# Mutating a nanobody against a Leucobacter cupin domain protein

## The starting design and how it sits

The starting design is a 119-residue nanobody (VHH) modelled against an (S)-ureidoglycine aminohydrolase cupin domain-containing protein from Leucobacter. Every structure and outcome here is a model prediction, not an experimental result.

Target sequence: MSARAAETELPEGLNAVVRAASVPVALDAVATDDVVAGSPEQGFVELGSIAGVGAGIWELRGGTVTDTEIDELFVVLSGWATIELLSEPDTAPSLDRTGDPRTVEVGPGDVMRLVAGTRTKWTVPDHIRKIYIAAE

Starting nanobody: QLQLVESGGGLVQAGGSLRLSCTASGRIWAMGWFRQGPGKEREFVALIIWRRGSTYYADSVKGRFTISRDNAKNTLYLQMNSLKSEDTAVYYCAANPVVHHSLLSFDYWGKGTRVTVSS

In silico complex, binder last:
Amino acid sequence: MSARAAETELPEGLNAVVRAASVPVALDAVATDDVVAGSPEQGFVELGSIAGVGAGIWELRGGTVTDTEIDELFVVLSGWATIELLSEPDTAPSLDRTGDPRTVEVGPGDVMRLVAGTRTKWTVPDHIRKIYIAAE
Amino acid sequence: QLQLVESGGGLVQAGGSLRLSCTASGRIWAMGWFRQGPGKEREFVALIIWRRGSTYYADSVKGRFTISRDNAKNTLYLQMNSLKSEDTAVYYCAANPVVHHSLLSFDYWGKGTRVTVSS
């Protein structure tokens, strides 16, 4: 098993630590259809799971992108983003589907819930790194 | 490397039914179906989060299509009822073996299976 795999793994049944704020994340260009501005790059690293709930690291650098979100909680480790909530999934009524999209800013230490199917726009002037926690 | 093999496509009359299958060669976190009709962009149809069983559908197929899985066979199904001519498309199976940050972005794709709905 490579040293990189051991550096990012939290296997079931073993006490382990990952230095999540500093672990390398390989970045690739964001798919063209998802880019609004800049030349953003992103990547993710799987960490592990507990009781059917998985965790990973996601990093986005330099740009503005759109996405359709998974059902997750995330905590910001470093960097900042402005997140515009463009729409919510049609599975339940939205309180303000015709109003202005809600915009939030997130930075280190902030925790946010995203609901599966939510369409978002992320504006990231430098980078953002987060741990996301989601059902497997 | 996850491999996906679709089957079950064919010719069916409007109002009829068809069942698509997709067998995966490995670990699955999420699997789903997309389709591309003649002269159209590929569009989302349905997906399932494998272990949890949560399902998501495009509005155009809700109430007519049902997505399901068989864990023992590592196989995804799409039951398509009350078929319409606009359902004519190549249907693609897609999957992610691990939790992915985007619900509708998939890294692994099958080659597709053609469904033709005659009026």

Residues are numbered sequentially along each chain, not by an antibody convention.

The nanobody's first two binding loops gather around the end of the target chain. Binder R27 and R51 form salt bridges with target E136, while binder W29 and R52 hydrogen-bond to the backbone of target A135 and E136, respectively. Binder Y56 rests on target A116.

The third loop lies across the target's strands. Binder V98 meets target E46, binder V99 meets target Y132 and E136, and binder H100 and H101 share target F44. Binder S102, L103 and L104 then follow the target segment from D67 to I70.

Each mutant is made from, and compared with, the best design so far, called the parent.

## I49→F + R52→D

The predicted effect of I49→F + R52→D on binding is detrimental. In the parent, I49 only grazes target A135 and E136, whereas R52 packs against A135 and shares a backbone hydrogen bond with E136. The mutant has no reliable pose. An aspartate may be repelled by target E136, or the phenylalanine may be too bulky, but the pair does not separate these possibilities. Neither mutation is kept.

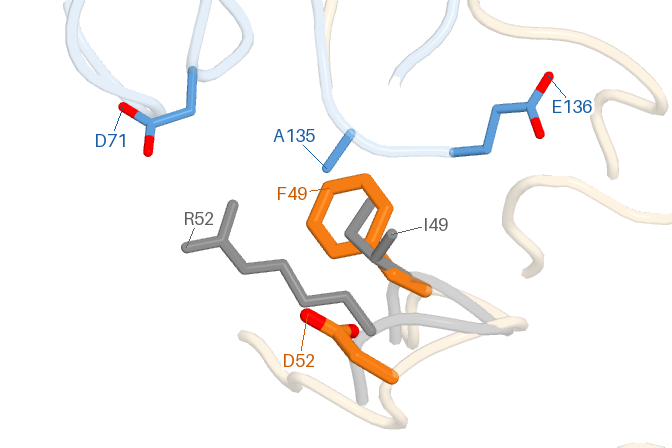
I49→F + R52→D near target D71, A135 and E136, with old side chains in gray, new ones in orange and target residues in blue. These views use one predicted model apiece and draw its polar contacts as dashes; a bond that most other predictions lack is treated as absent in the text.

## V98→P

V98→P is predicted to strongly disfavor complex formation. The parent's valine rests against target E46, and with proline the model cannot place the nanobody with confidence. Proline restricts the backbone and removes its amide hydrogen, so it may distort the third loop. The parent keeps V98.

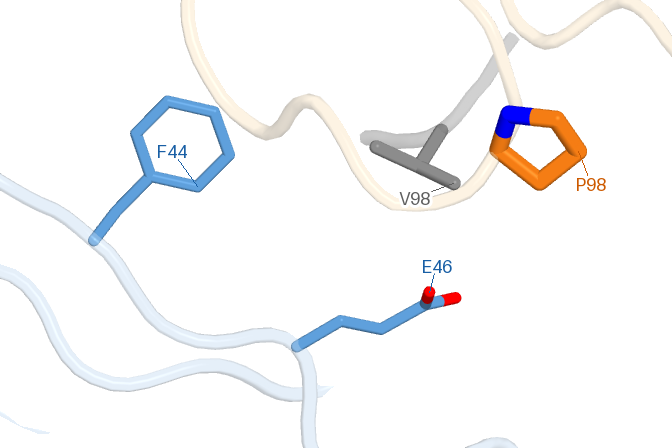
V98→P overlaid on the parent's pose, beside target F44 and E46.

## V99→N + H101→T

For V99→N + H101→T, the model predicts greatly impaired binding. Binder V99 packs against target Y132 and E136, and binder H101 lies against target F44 and W58 while hydrogen-bonding to Q42. No dependable pose emerges for the mutant. Small polar side chains plausibly cover this largely aromatic surface poorly, though either mutation could account for the loss. Both are dropped.

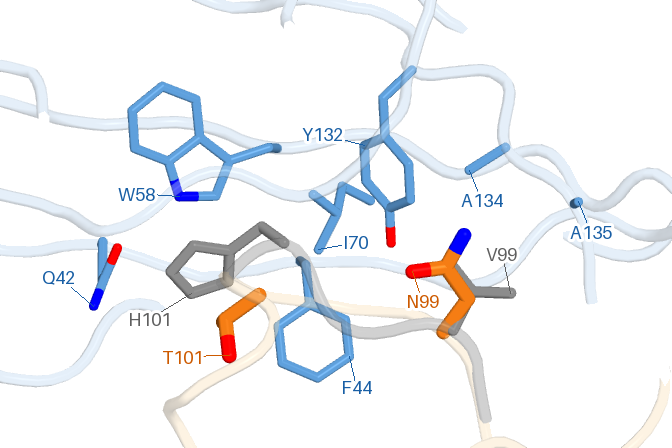
V99→N + H101→T overlaid on the parent's pose, with target residues including Q42, F44, W58 and Y132.

## S102→H

The computed effect of S102→H on binding is detrimental. The serine hydrogen-bonds to target D67, and the mutant's placement is uncertain. Histidine can also donate a hydrogen bond, but its ring may not fit where a short hydroxyl does. S102 stays.

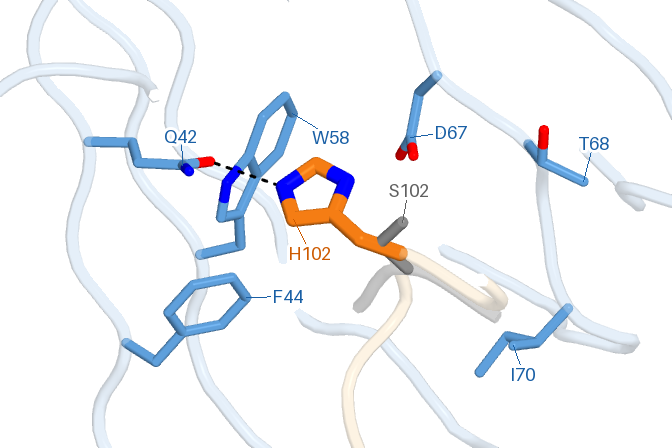
S102→H among target Q42, F44, W58, D67, T68 and I70.

## R27→G + W29→E

R27→G + W29→E is expected to disfavor complex formation by a wide margin. The parent's R27 forms a salt bridge with target E136, and its W29 packs against that glutamate and bonds to the backbone of A135. The mutant finds no convincing pose. Removing a positive charge and adding a negative one near E136 probably makes the surfaces less compatible. The parent is unchanged.

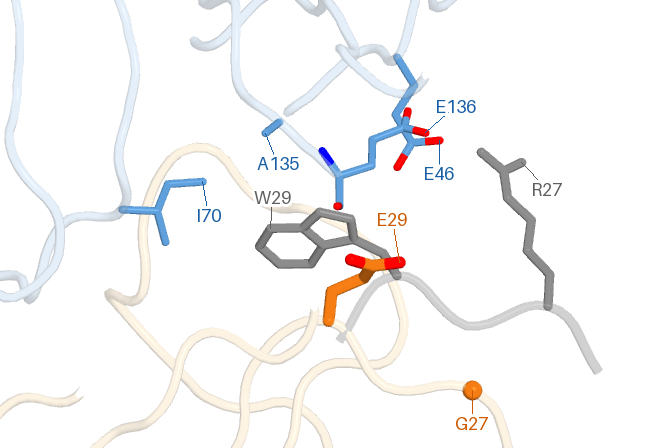
R27→G + W29→E with target E46, I70, A135 and E136.

## R27→K + L103→V

The model output for R27→K + L103→V is impaired binding to the target. Binder R27 pairs with target E136, while binder L103 packs against target T68, I70 and A116 and makes a backbone hydrogen bond with T68. The mutant's pose is too uncertain to read. Both mutations preserve chemical class, so reach or shape may matter at one or both positions. Neither is carried forward.

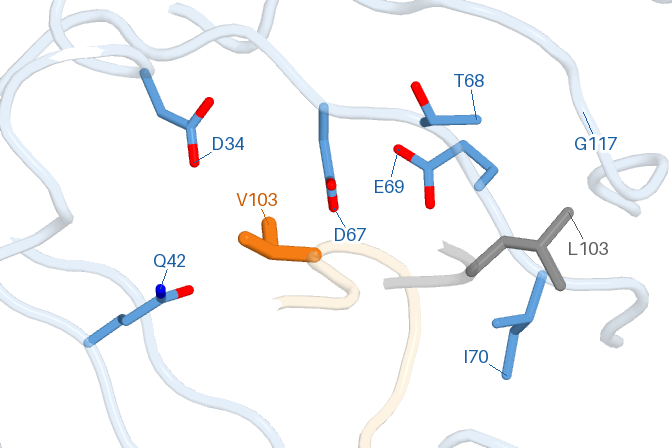
L103→V overlaid on the parent's pose, with target residues including D67, T68, E69 and I70.

## V98→F

The predicted effect of V98→F on binding is favorable. Phenylalanine keeps the contact with target E46 and extends to target G48 and A55. Elsewhere, binder V99 gains a backbone hydrogen bond to target Y132 and binder H101 bonds to target D67, although binder E41 comes close to the like charge of target D33.

Glycine and alanine leave room for a flat ring, which probably covers surface that valine cannot reach, without the backbone restriction of proline. This mutant becomes the parent.

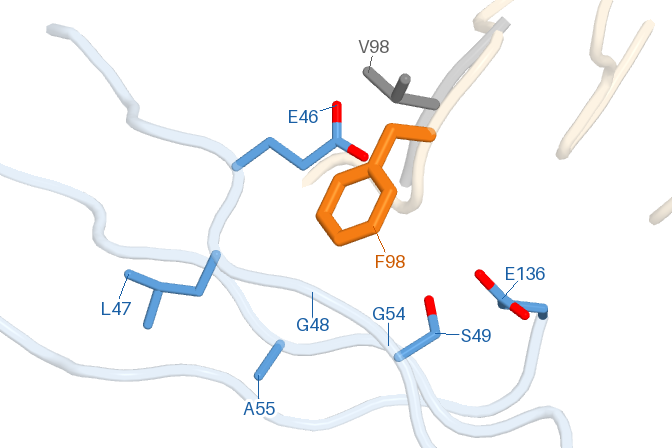
V98→F with target residues including E46, G48, G54 and A55.

## R52→S + H100→F

R52→S + H100→F is predicted to leave complex formation essentially unaffected. In this parent R52 rests on target A135, whereas serine only brushes target E136. Phenylalanine at binder position 100 lies against target F44 as histidine does, and binder E41 is no longer close to target D33. One ring appears able to stand in for the other, although opposing effects could be cancelling. The parent is retained.

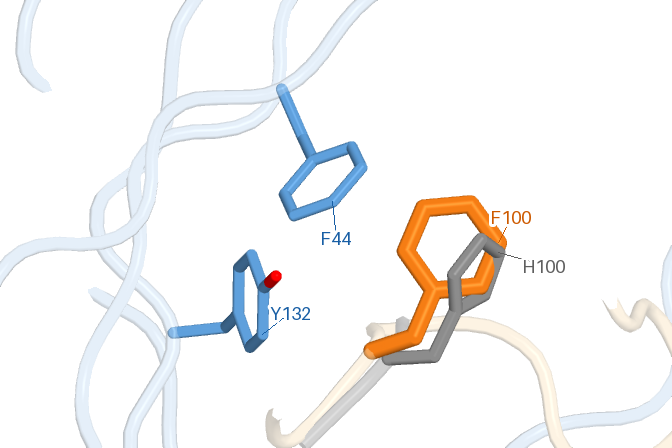
H100→F beside target F44 and Y132.

## V99→L

For V99→L, the model predicts roughly unaltered binding. Valine touches target G54, Y132 and E136 and has a backbone hydrogen bond to Y132. Leucine still packs against G54 and Y132, but trades the hydrogen bond and the E136 contact for target A55 and A134. The exchange seems about even, suggesting that either aliphatic side chain suits the site. V99 stays.

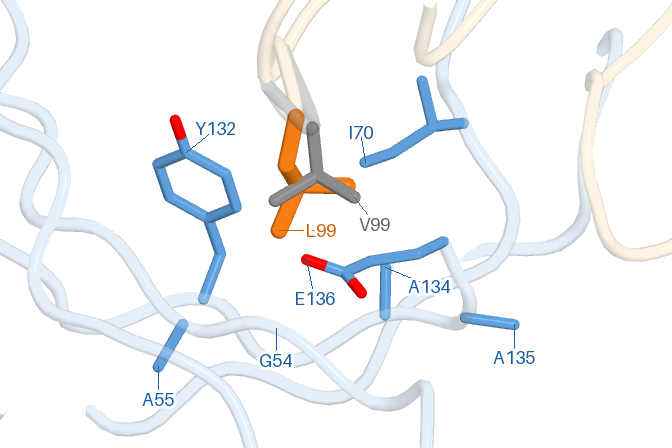
V99→L with target residues including G54, A55, Y132, A134 and E136.

## F98→L + S102→H

The modelled effect of F98→L + S102→H on binding is severely detrimental. The mutant gives up the ring that covers target E46, G48 and A55 and the hydroxyl that bonds to target D67, and it cannot be placed reliably. S102→H is already unfavorable alone in the starting design. Losing the ring may add to that cost, but F98→L is not tested separately. Both mutations are discarded.

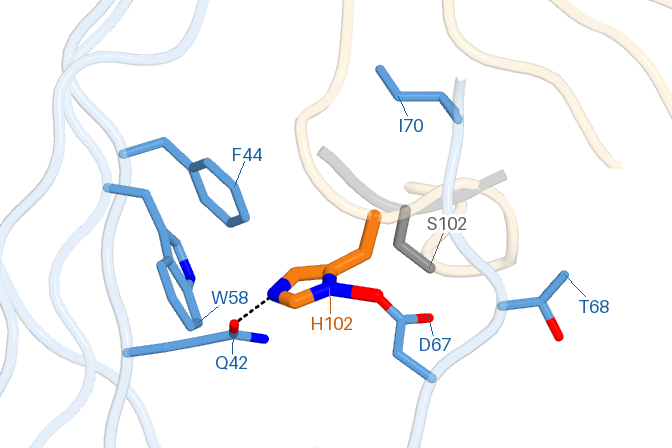
S102→H shown with target Q42, F44, W58, D67, T68 and I70.

## R51→K + S105→K

R51→K + S105→K is predicted to favor complex formation. Binder K51 preserves the packing and salt bridge that arginine makes with target E136. Binder S105 has no lasting target contact, but lysine there reaches target D34 and forms a salt bridge. Meanwhile, binder H101 loses its hydrogen bond to target D67.

The new charge pair is a plausible source of the gain, though the result belongs to the two mutations together. Both pass into the new parent.

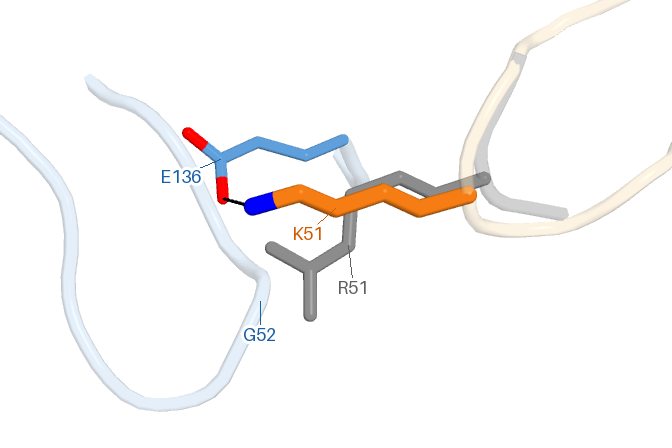
R51→K beside target G52 and E136.

## L104→N + K105→Y

The model output for L104→N + K105→Y is greatly impaired binding. Binder L104 packs against target T68, while asparagine touches target D67 and T68 and hydrogen-bonds to D34 and T68. Tyrosine at 105 loses the salt bridge with target D34 and only skims target Q42 and F44.

Farther away, binder W29 and R52 lose their hydrogen bonds to the target backbone, and binder V99 shifts its packing from target Y132 to G54. The asparagine's new bonds apparently cannot make up for these losses. The parent keeps L104 and K105.

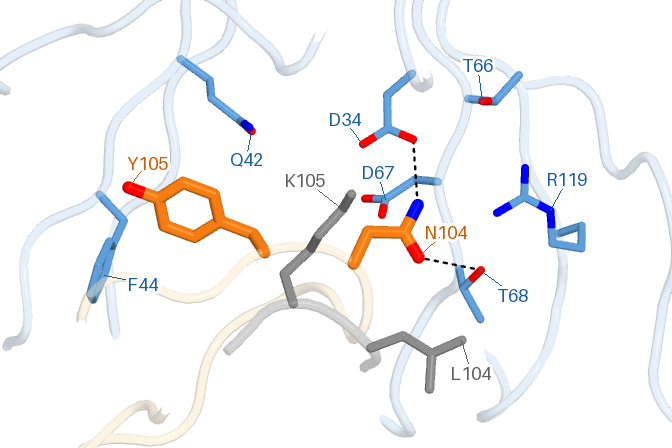
L104→N + K105→Y with target residues including D34, Q42, F44, D67 and T68.

## S102→I

The predicted effect of S102→I on binding is strongly detrimental. Isoleucine has no hydroxyl to offer target D67, and the model settles on no trustworthy pose. Taken with the histidine mutants, this suggests that the position needs a side chain that is both small and able to hydrogen-bond. The serine is retained.

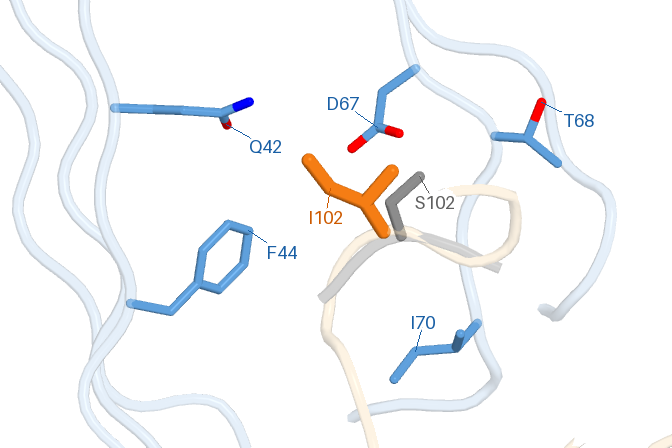
S102→I among target Q42, F44, D67, T68 and I70.

## W29→N + R52→S

W29→N + R52→S is expected to favor complex formation. Binder N29 still packs against target E136 but lacks the tryptophan's hydrogen bond to the backbone of A135. Binder S52 gives up the arginine's packing on target A135 while keeping the backbone hydrogen bond with E136. Binder I49 now packs against that glutamate too.

Smaller side chains may let the end of the target chain settle closer to I49. R52→S also occurs in an earlier neutral pair, but neither mutation is tested alone, so the credit remains shared. This mutant becomes the parent.

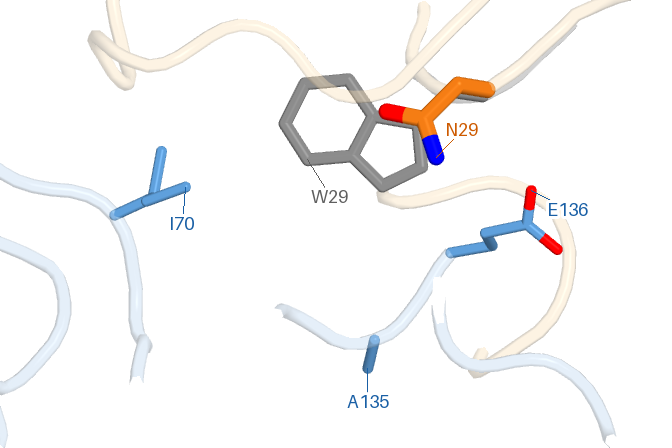
W29→N near target I70, A135 and E136.

## H100→V

For H100→V, the model predicts sharply impaired binding. Histidine lies against target F44, whereas valine makes only glancing contact with target F44, I70 and Y132. Binder R27 also loses a salt bridge that it makes with target E46 in the parent, and target E136 loses its packing with binder I49 and its backbone bond with binder S52. Since phenylalanine maintains the F44 contact in an earlier mutant, a flat ring here may help seat the wider interface. H100 stays.

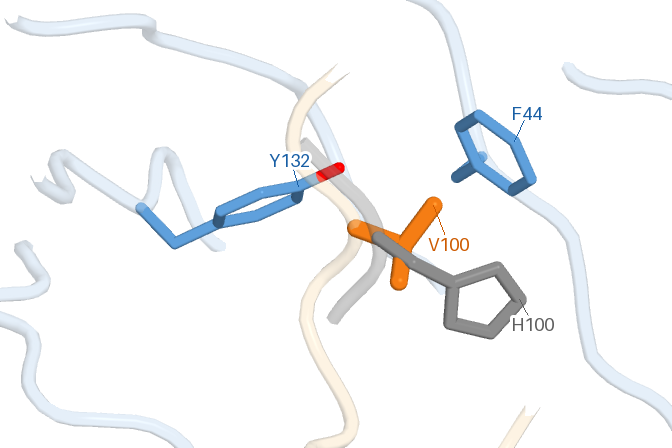
H100→V beside target F44 and Y132.

## S52→T + S102→G

The computed effect of S52→T + S102→G on binding is highly detrimental. In the parent, S52 bonds through its backbone to target E136, and S102 bonds to target D67. The mutant yields no credible pose. Losing the hydroxyl at 102 fits the other results at that position, but the branched threonine at 52 could also contribute. Neither mutation is kept.

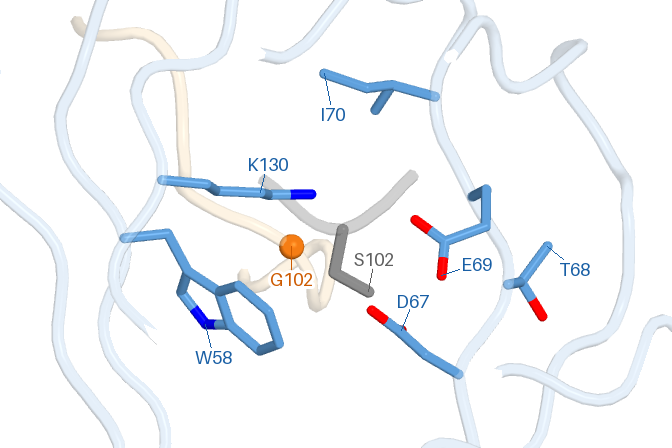
S102→G overlaid on the parent's pose, with target residues including W58, D67, T68 and I70.

## The final design

The best design carries W29→N + R51→K + R52→S + V98→F + S105→K. It is predicted to bind far better than the starting design, and the model has moderate confidence in its interface.

Final sequence: QLQLVESGGGLVQAGGSLRLSCTASGRINAMGWFRQGPGKEREFVALIIWKSGSTYYADSVKGRFTISRDNAKNTLYLQMNSLKSEDTAVYYCAANPFVHHSLLKFDYWGKGTRVTVSS

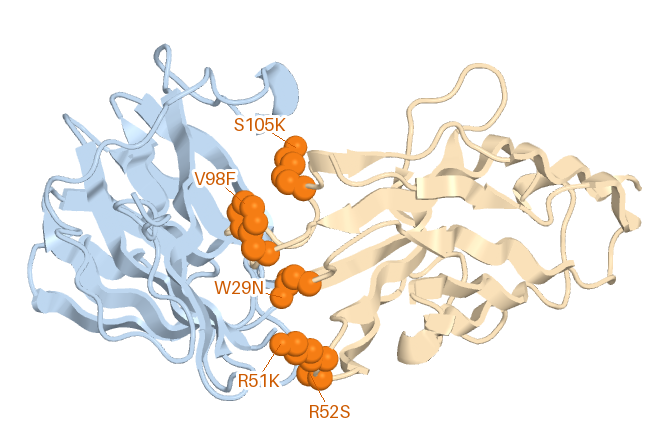
The whole final complex, with the target in pale blue, the binder in pale orange and side chains that differ from the start as orange spheres.

## What this target wants from a binder

The predictions favor a third loop that covers the target's strands with rings and aliphatic side chains. Phenylalanine suits binder position 98, against target E46, and valine or leucine suits 99, against target Y132. A ring appears useful at 100, against target F44, alongside binder H101 on target F44, W58 and Y132. Serine is preferred over every alternative tried at 102, where it bonds to target D67. Binder L103 and L104 cover target T68, although the evidence for leucine comes only from paired mutations.

Around this core, the predictions favor positive charges facing acidic residues: binder R27 with target E46 and E136, binder K51 with target E136, and binder K105 with target D34. The small polar pair N29 and S52 in the binder suits the end of the target chain, where I49 adds packing.

The single changes that the predictions warn against are proline at binder position 98, valine at 100, and histidine or isoleucine at 102. Paired mutations also argue, less directly, against acidic side chains near target E136, small polar residues at binder 99 and 101, and giving up the salt bridge to target D34.